Target, a TFIIB-type zinc ribbon-containing protein from Vibrio: MEIVTKECFICSLASSAFEIDHNNGFDVSCSSCGRYAMTHSVVDNLTNARRKEIKALLRKAKDKQGYYYISQNVKKELEPVWVDKT

Starting design, a 65-residue minibinder: SPKFSDAQIDRLIKKNLPYRVKALKKAGYTEEQMRKILKEKGMSAFLDAYNAYIEKEAAKAKKNN

Predicted complex (target, then binder):
Amino acid sequence: MEIVTKECFICSLASSAFEIDHNNGFDVSCSSCGRYAMTHSVVDNLTNARRKEIKALLRKAKDKQGYYYISQNVKKELEPVWVDKT
Amino acid sequence: SPKFSDAQIDRLIKKNLPYRVKALKKAGYTEEQMRKILKEKGMSAFLDAYNAYIEKEAAKAKKNN
Repeated sequence: MEIVTKECFICSLASSAFEIDHNNGFDVSCSSCGRYAMTHSVVDNLTNARRKEIKALLRKAKDKQGYYYISQNVKKELEPVWVDKT
Repeated sequence: SPKFSDAQIDRLIKKNLPYRVKALKKAGYTEEQMRKILKEKGMSAFLDAYNAYIEKEAAKAKKNN
């Protein structure tokens, strides 16, 4: 597993990331947005409206011990799953 | 590589994914099989199994329309 410097998919600030789920997604650590995981399909379908929606979701995670794994359903609607830290 | 702990898997199965767990049980998966998928293959594989079942059920509904 290799950690790389990458622009945050949400706010474009510098972040670190690594690939997860057999290269089907990313685990991202952004100093502004916090930690989140995101599938390649969500990344490929990001829009400004979706970035705003995801940002609001990540703000709610600010004081909690865990992170959101963000995927989409067959209708391409966002389906976040909470993952507890421990 | 990042793997879920047994405690994280337990909370995913019992608390954070209850409707998807219920759906996969209807599809014929046991809890042991679901835990194994999460532990060995990860979240995307688990969600792919769920979405495959949901697509199959949606196709049946449209066939009867």

The site lies mainly on the target's strands, where Y69, V81, W82 and V83 offer aromatic and aliphatic surface alongside acidic E79 and D84. All mutations are in the binder. Every structure and outcome here is computed, and none is measured.

### Step 1: N51→Y

Q: Is the N51→Y variant predicted to be a weaker or stronger partner than the starting design?

A: Weaker, it appears. N51, in helix 4, only grazes target Q72, N73 and V74. Tyrosine may be too large for this spot, though the variant cannot be placed reliably. The starting design stays.

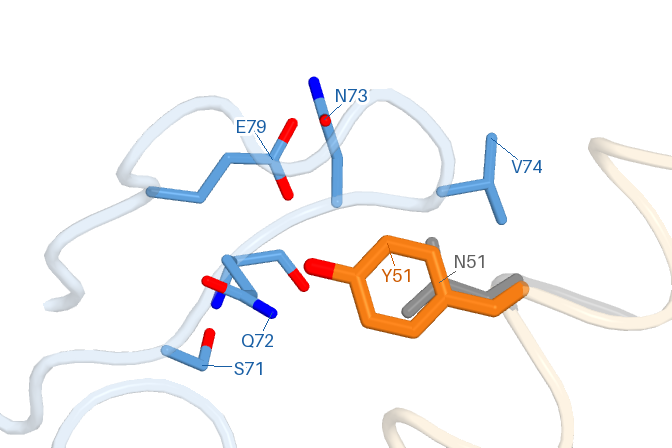
N51→Y, with the old side chain gray, the new one orange, and target S71, Q72, N73, V74 and E79 blue. The close-ups each come from a single predicted structure, whose polar contacts are dashed; the description keeps to bonds found in a majority of the models.

### Step 2: Q8→V and L47→F

Q: Hypothetically, would Q8→V with L47→F make binding worse or better?

A: Worse, by prediction. Q8, in helix 1, hydrogen-bonds to the backbone of target D84 and K85, which valine's side chain cannot do. L47, in helix 4, rests against target Y69. Either mutation could be responsible, and neither is kept.

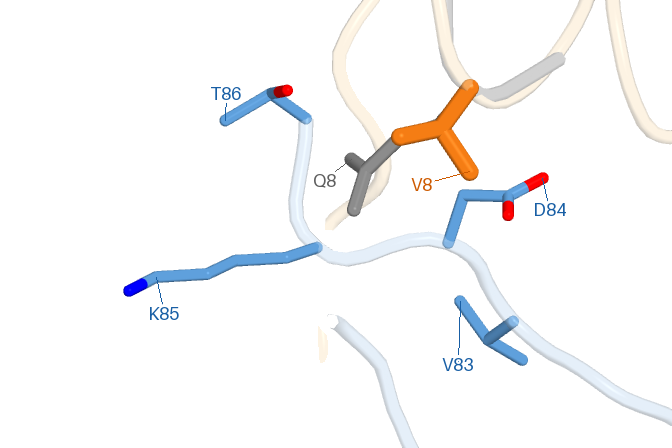
Q8→V beside target V83, D84, K85 and T86.

### Step 3: K15→V

Q: How does K15→V compare with the starting design in predicted affinity?

A: It matches closely and is not adopted. K15, in helix 1, only brushes target D84, so its charge probably contributes little. The valine's contacts are uncertain.

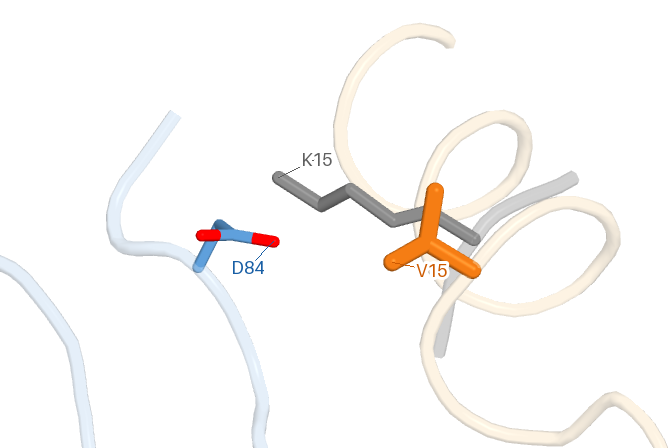
K15→V near target D84.

### Step 4: L12→V

Q: Is the L12→V variant modelled as a tighter or looser binder?

A: Looser, so leucine stays. L12, in helix 1, makes only glancing contact with target V81 and W82, which hardly explains the loss. Valine's shorter reach or poorer fit to a helix may matter.

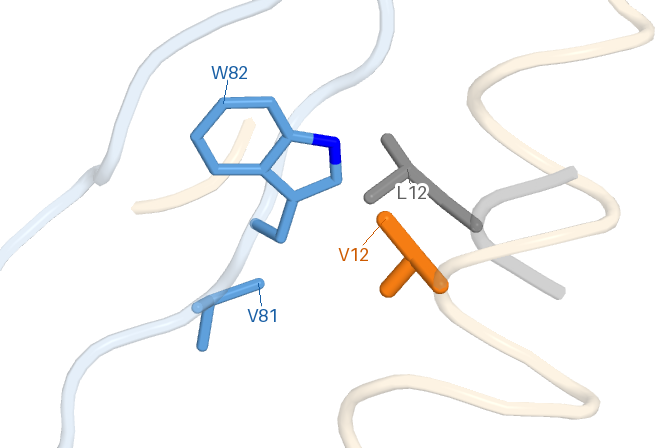
L12→V near target V81 and W82.

### Step 5: N16→F

Q: Does N16→F retain, exceed or fall short of the starting design's predicted binding?

A: It falls short and is dropped. N16, in helix 1, lies against target W82 and hydrogen-bonds to both that residue's backbone and target D84. Phenylalanine offers packing surface but no polar group to replace those bonds.

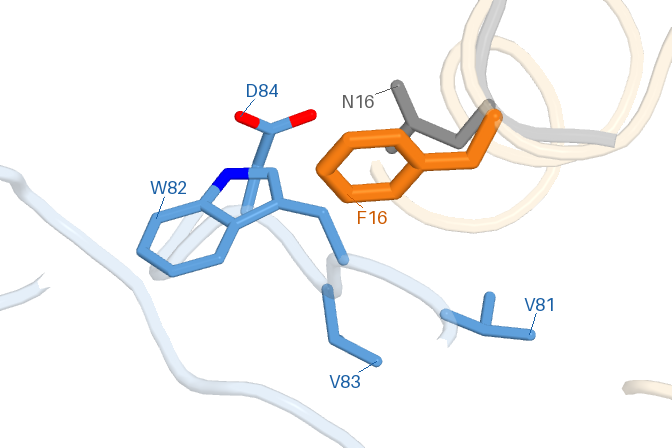
N16→F beside target V81, W82, V83 and D84.

### Step 6: K3→Y and K15→V

Q: Does K3→Y with K15→V give a weaker or stronger predicted partner?

A: Stronger, it appears, and both mutations carry forward. K3, in the opening loop, has no lasting target contact, whereas tyrosine packs against target H22 and hydrogen-bonds to it. V15 gives up lysine's faint contact with target D84.

Elsewhere, binder L12 gains packing against target V83, binder R11 loses its bond to the target T86 backbone, and binder M43 loses packing against target V81. Since K15→V alone changes little, the tyrosine probably drives the gain.

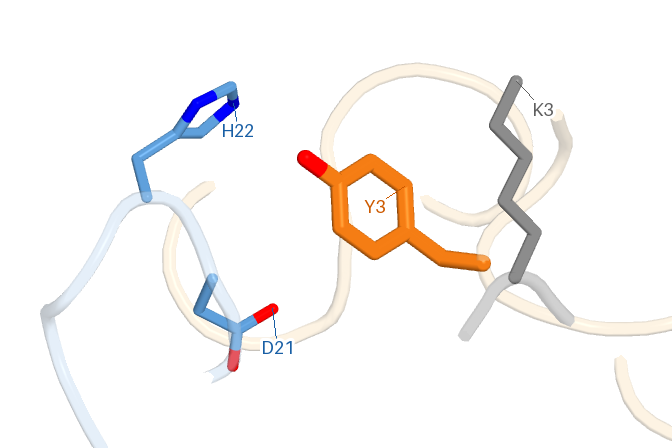
K3→Y beside target D21 and H22.

### Step 7: N16→G

Q: Would N16→G be expected to make the best design so far worse or better at binding?

A: Far worse, so N16 stays. Glycine removes the side chain that links target W82 and D84, and its flexibility may also loosen helix 1.

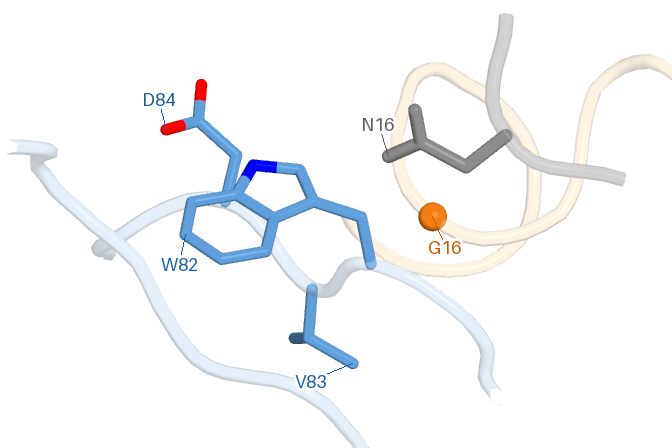
N16→G beside target W82, V83 and D84.

### Step 8: N16→D

Q: How does N16→D compare with the best design so far in computed affinity?

A: It falls far short and is discarded. Aspartate has nearly asparagine's shape but cannot donate hydrogen bonds to target D84 or the backbone of target W82. Its negative charge may also repel that neighbouring aspartate.

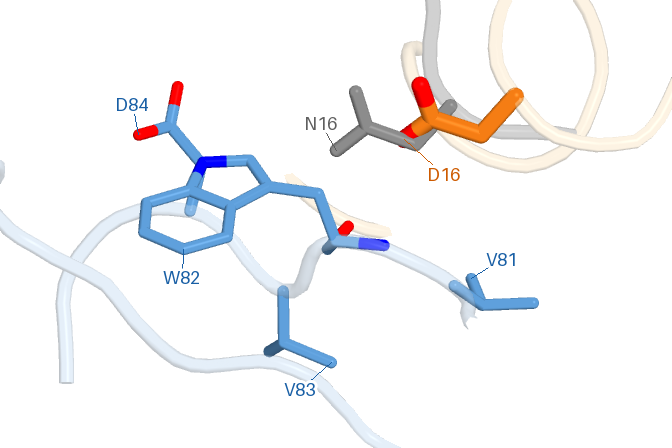
N16→D beside target V81, W82, V83 and D84.

### Step 9: Y19→D

Q: Is the Y19→D variant a tighter or looser binder in the prediction?

A: Tighter, and it becomes the best design so far. Neither residue at this helix 2 position holds a steady target contact, and binder L12 loses its packing against target V83. The contacts do not explain the gain.

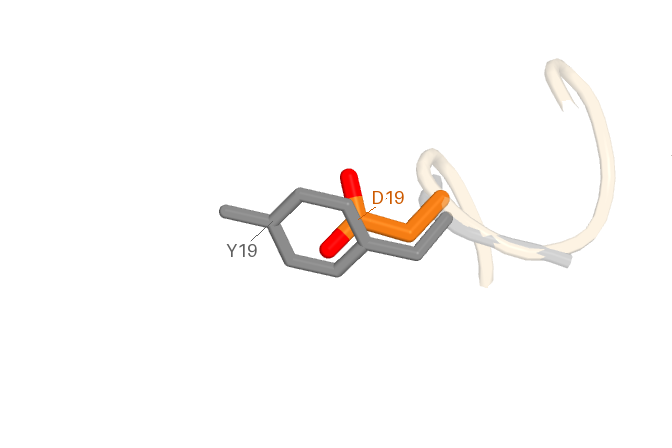
Y19→D, with no target residue close enough to draw.

### Step 10: L47→Y

Q: Does L47→Y retain, exceed or fall short of the predicted binding of the best design so far?

A: It falls far short, and leucine remains. L47 packs against target Y69. A larger, rigid ring with a polar tip may not fit there, though the variant's placement is uncertain.

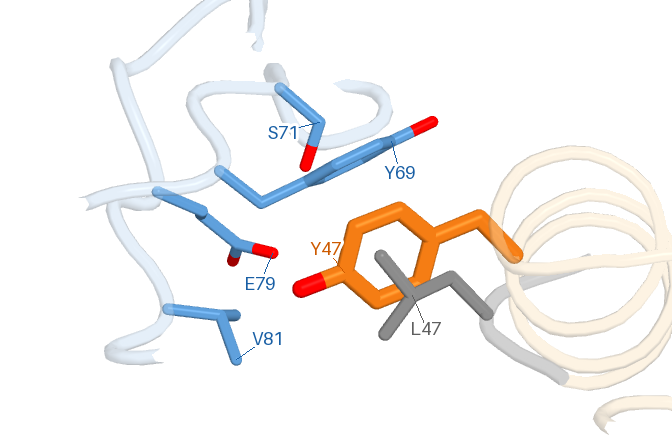
L47→Y among target Y69, S71, E79 and V81.

### Step 11: L47→P

Q: Is the L47→P variant a weaker or stronger predicted partner?

A: Much weaker, it appears, so it is set aside. Proline lacks both leucine's reach toward target Y69 and a backbone NH, so it probably disrupts helix 4 as well as the packing.

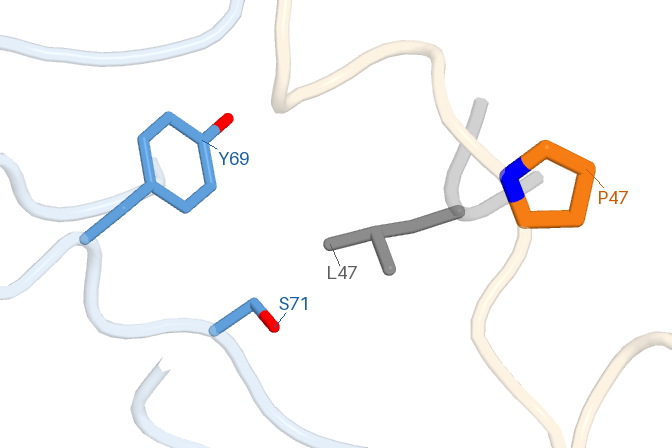
L47→P near target Y69 and S71.

### Step 12: K41→R

Q: Hypothetically, would K41→R make binding worse or better?

A: Better, by prediction, and arginine carries forward. K41, in helix 3, skims target D21 and H22, while R41 skims only the former. Binder L12 regains its packing against target V83. With the charge unchanged and no new bond from arginine, the benefit may be indirect.

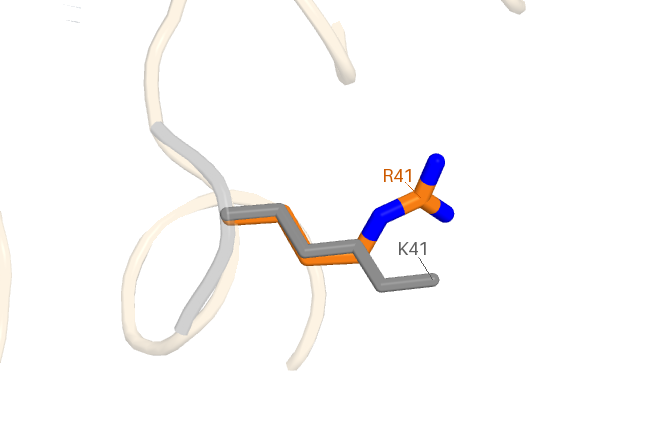
K41→R, with no target residue close enough to draw.

### Step 13: S44→D

Q: How does S44→D compare with the best design so far in predicted affinity?

A: It falls far short, so serine stays. S44, in helix 4, sits against target D21. Aspartate would bring extra bulk and a like charge to that acidic residue, and either could be costly.

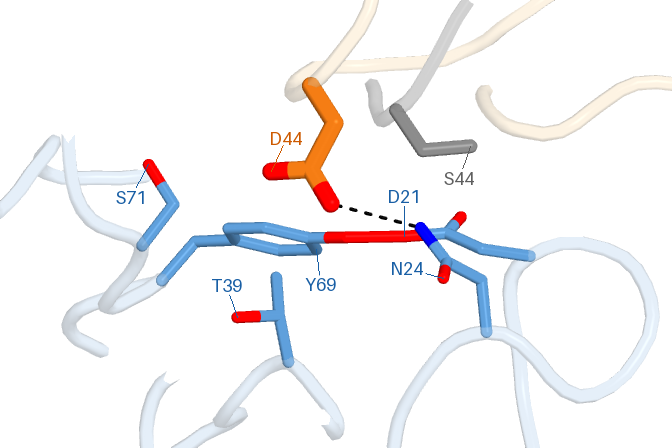
S44→D among target D21, N24, T39, Y69 and S71.

### Step 14: L12→V and E55→M

Q: Does L12→V with E55→M give tighter or looser modelled binding?

A: Much looser, and neither is kept. L12 now packs against target V83, and E55, in helix 4, against target V74. L12→V alone weakens the starting design's predicted binding, making it a suspect, but methionine's effect is not isolated.

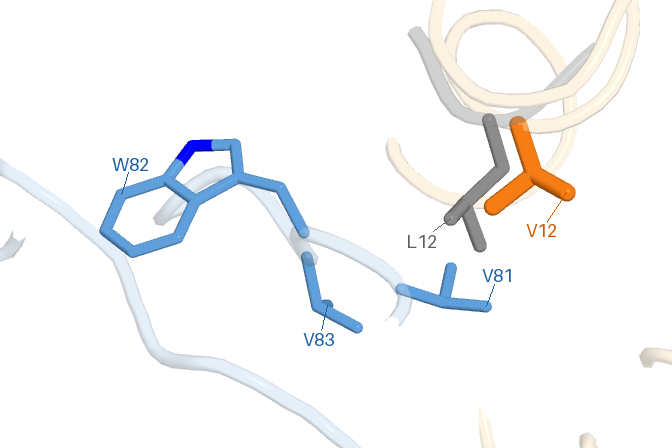
L12→V beside target V81, W82 and V83.

### Step 15: R41→Y and N65→Q

Q: Does R41→Y with N65→Q retain, exceed or fall short of the predicted binding of the best design so far?

A: It retains it, and the pair is not adopted. Y41 grazes target H22 as well as the target D21 that arginine brushes, while terminal position 65 has no steady contact either way. Binder M43 gains packing against target V81, without a clear net benefit.

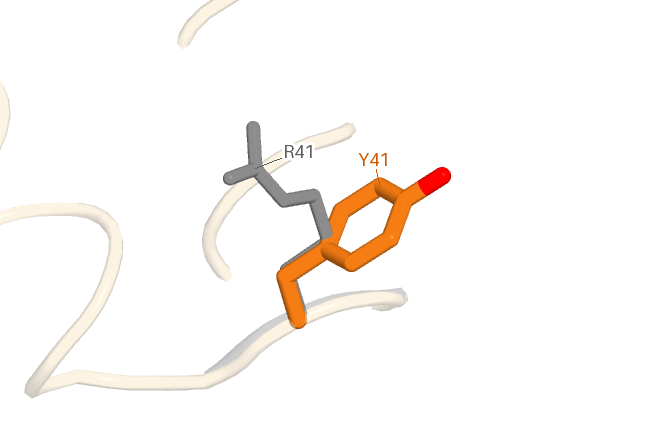
R41→Y, with no target residue close enough to draw.

### Step 16: N16→I

Q: Is the N16→I variant a weaker or stronger predicted partner?

A: Much weaker, it appears, and N16 stays. Like phenylalanine, glycine and aspartate, isoleucine has no side-chain donor for target D84 or the target W82 backbone. Losing those hydrogen bonds plausibly explains all four results.

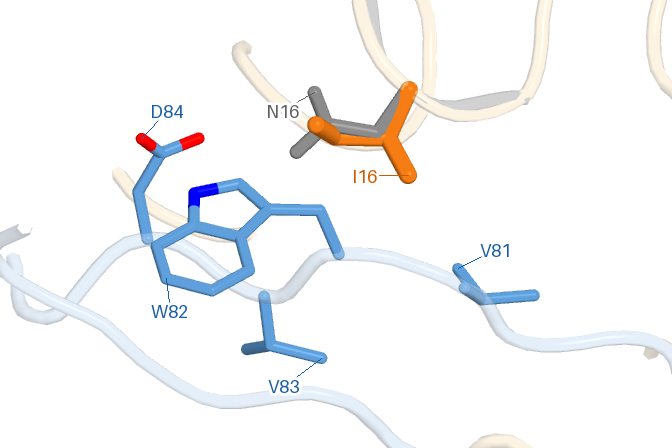
N16→I beside target V81, W82, V83 and D84.

### Step 17: G42→L

Q: Would G42→L be expected to make binding worse or better?

A: Far worse, so glycine remains. G42 lies in the loop between helices 3 and 4, just touching target D21. The turn may need glycine's backbone freedom or lack room for leucine; the contacts cannot settle this.

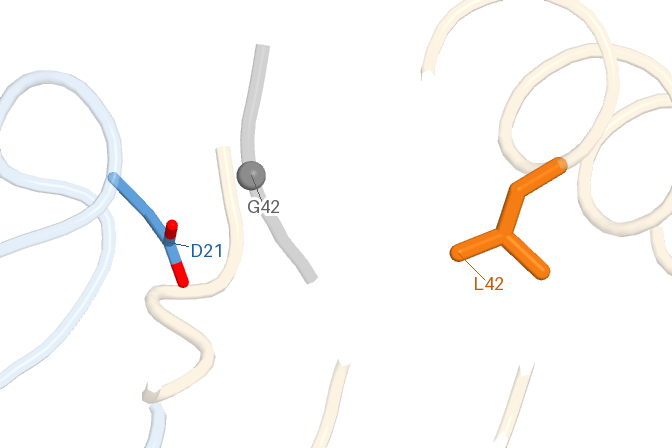
G42→L near target D21.

### Step 18: M43→L

Q: How does M43→L compare with the best design so far in computed affinity?

A: It outperforms it and is kept. M43, in helix 4, packs against target Y69, whereas leucine meets both target Y69 and V81. Its compact branch may suit this hydrophobic patch better.

The binder also shifts. Its E40 gains a backbone hydrogen bond to target H22 as its Y3 loses the bond to that residue. Binder L12 and S44 stop packing against target V83 and D21, respectively, so the gain may reflect the whole rearrangement.

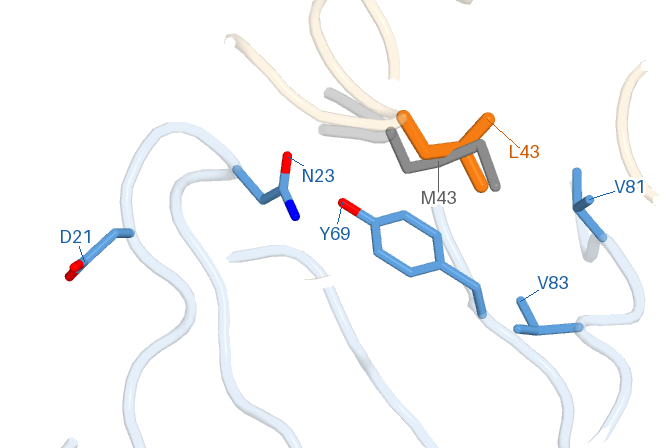
M43→L among target D21, N23, Y69, V81 and V83.

### Step 19: R20→M and S44→T

Q: Does R20→M with S44→T give tighter or looser predicted binding?

A: Much looser, and both are dropped. R20, in helix 2, forms a salt bridge with target E79 that methionine cannot make. S44 now hydrogen-bonds to target Y69; threonine keeps a hydroxyl but adds a methyl that may crowd it. The two effects cannot be separated.

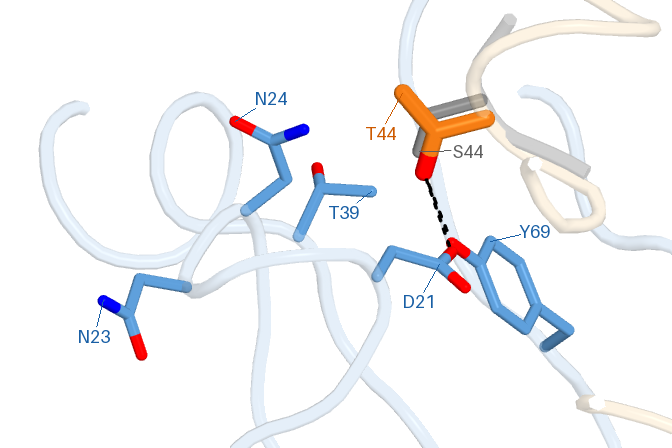
S44→T among target D21, N23, N24, T39 and Y69.

### The resulting design

The best design overall carries K3→Y, K15→V, Y19→D, K41→R and M43→L. It is predicted to bind far better than the starting design, with a confidently modelled interface.

Its sequence: SPYFSDAQIDRLIKVNLPDRVKALKKAGYTEEQMRKILKERGLSAFLDAYNAYIEKEAAKAKKNN

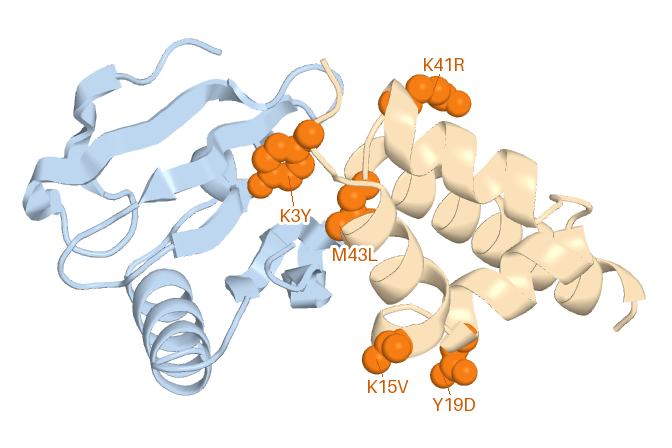
The final complex, with the target pale blue, the binder pale orange and the mutated side chains as orange spheres.

### What this target wants

The predictions favor a hydrophobic center with specific polar contacts around it. Leucine suits binder positions 43 and 47, and together with binder F4 and L17 these cover target Y69, V81 and V83. Tyrosine suits position 3, where it ends up packed against target F18, I20, D27 and Y69 and hydrogen-bonded to target D27 and Y67.

The clearest polar preference is asparagine at binder position 16, whose amide links target D84 and the target W82 backbone. Binder Q8 adds a bond to the target D84 backbone, and binder R11 and R20 form salt bridges with target D84 and E79, though none of these three is tested alone. Small residues are favored at the start of helix 4: glycine at 42 and serine at 44.

The predictions argue against replacing binder N16, shortening L12 to valine, or placing tyrosine or proline at 47, tyrosine at 51, leucine at 42 or aspartate at 44.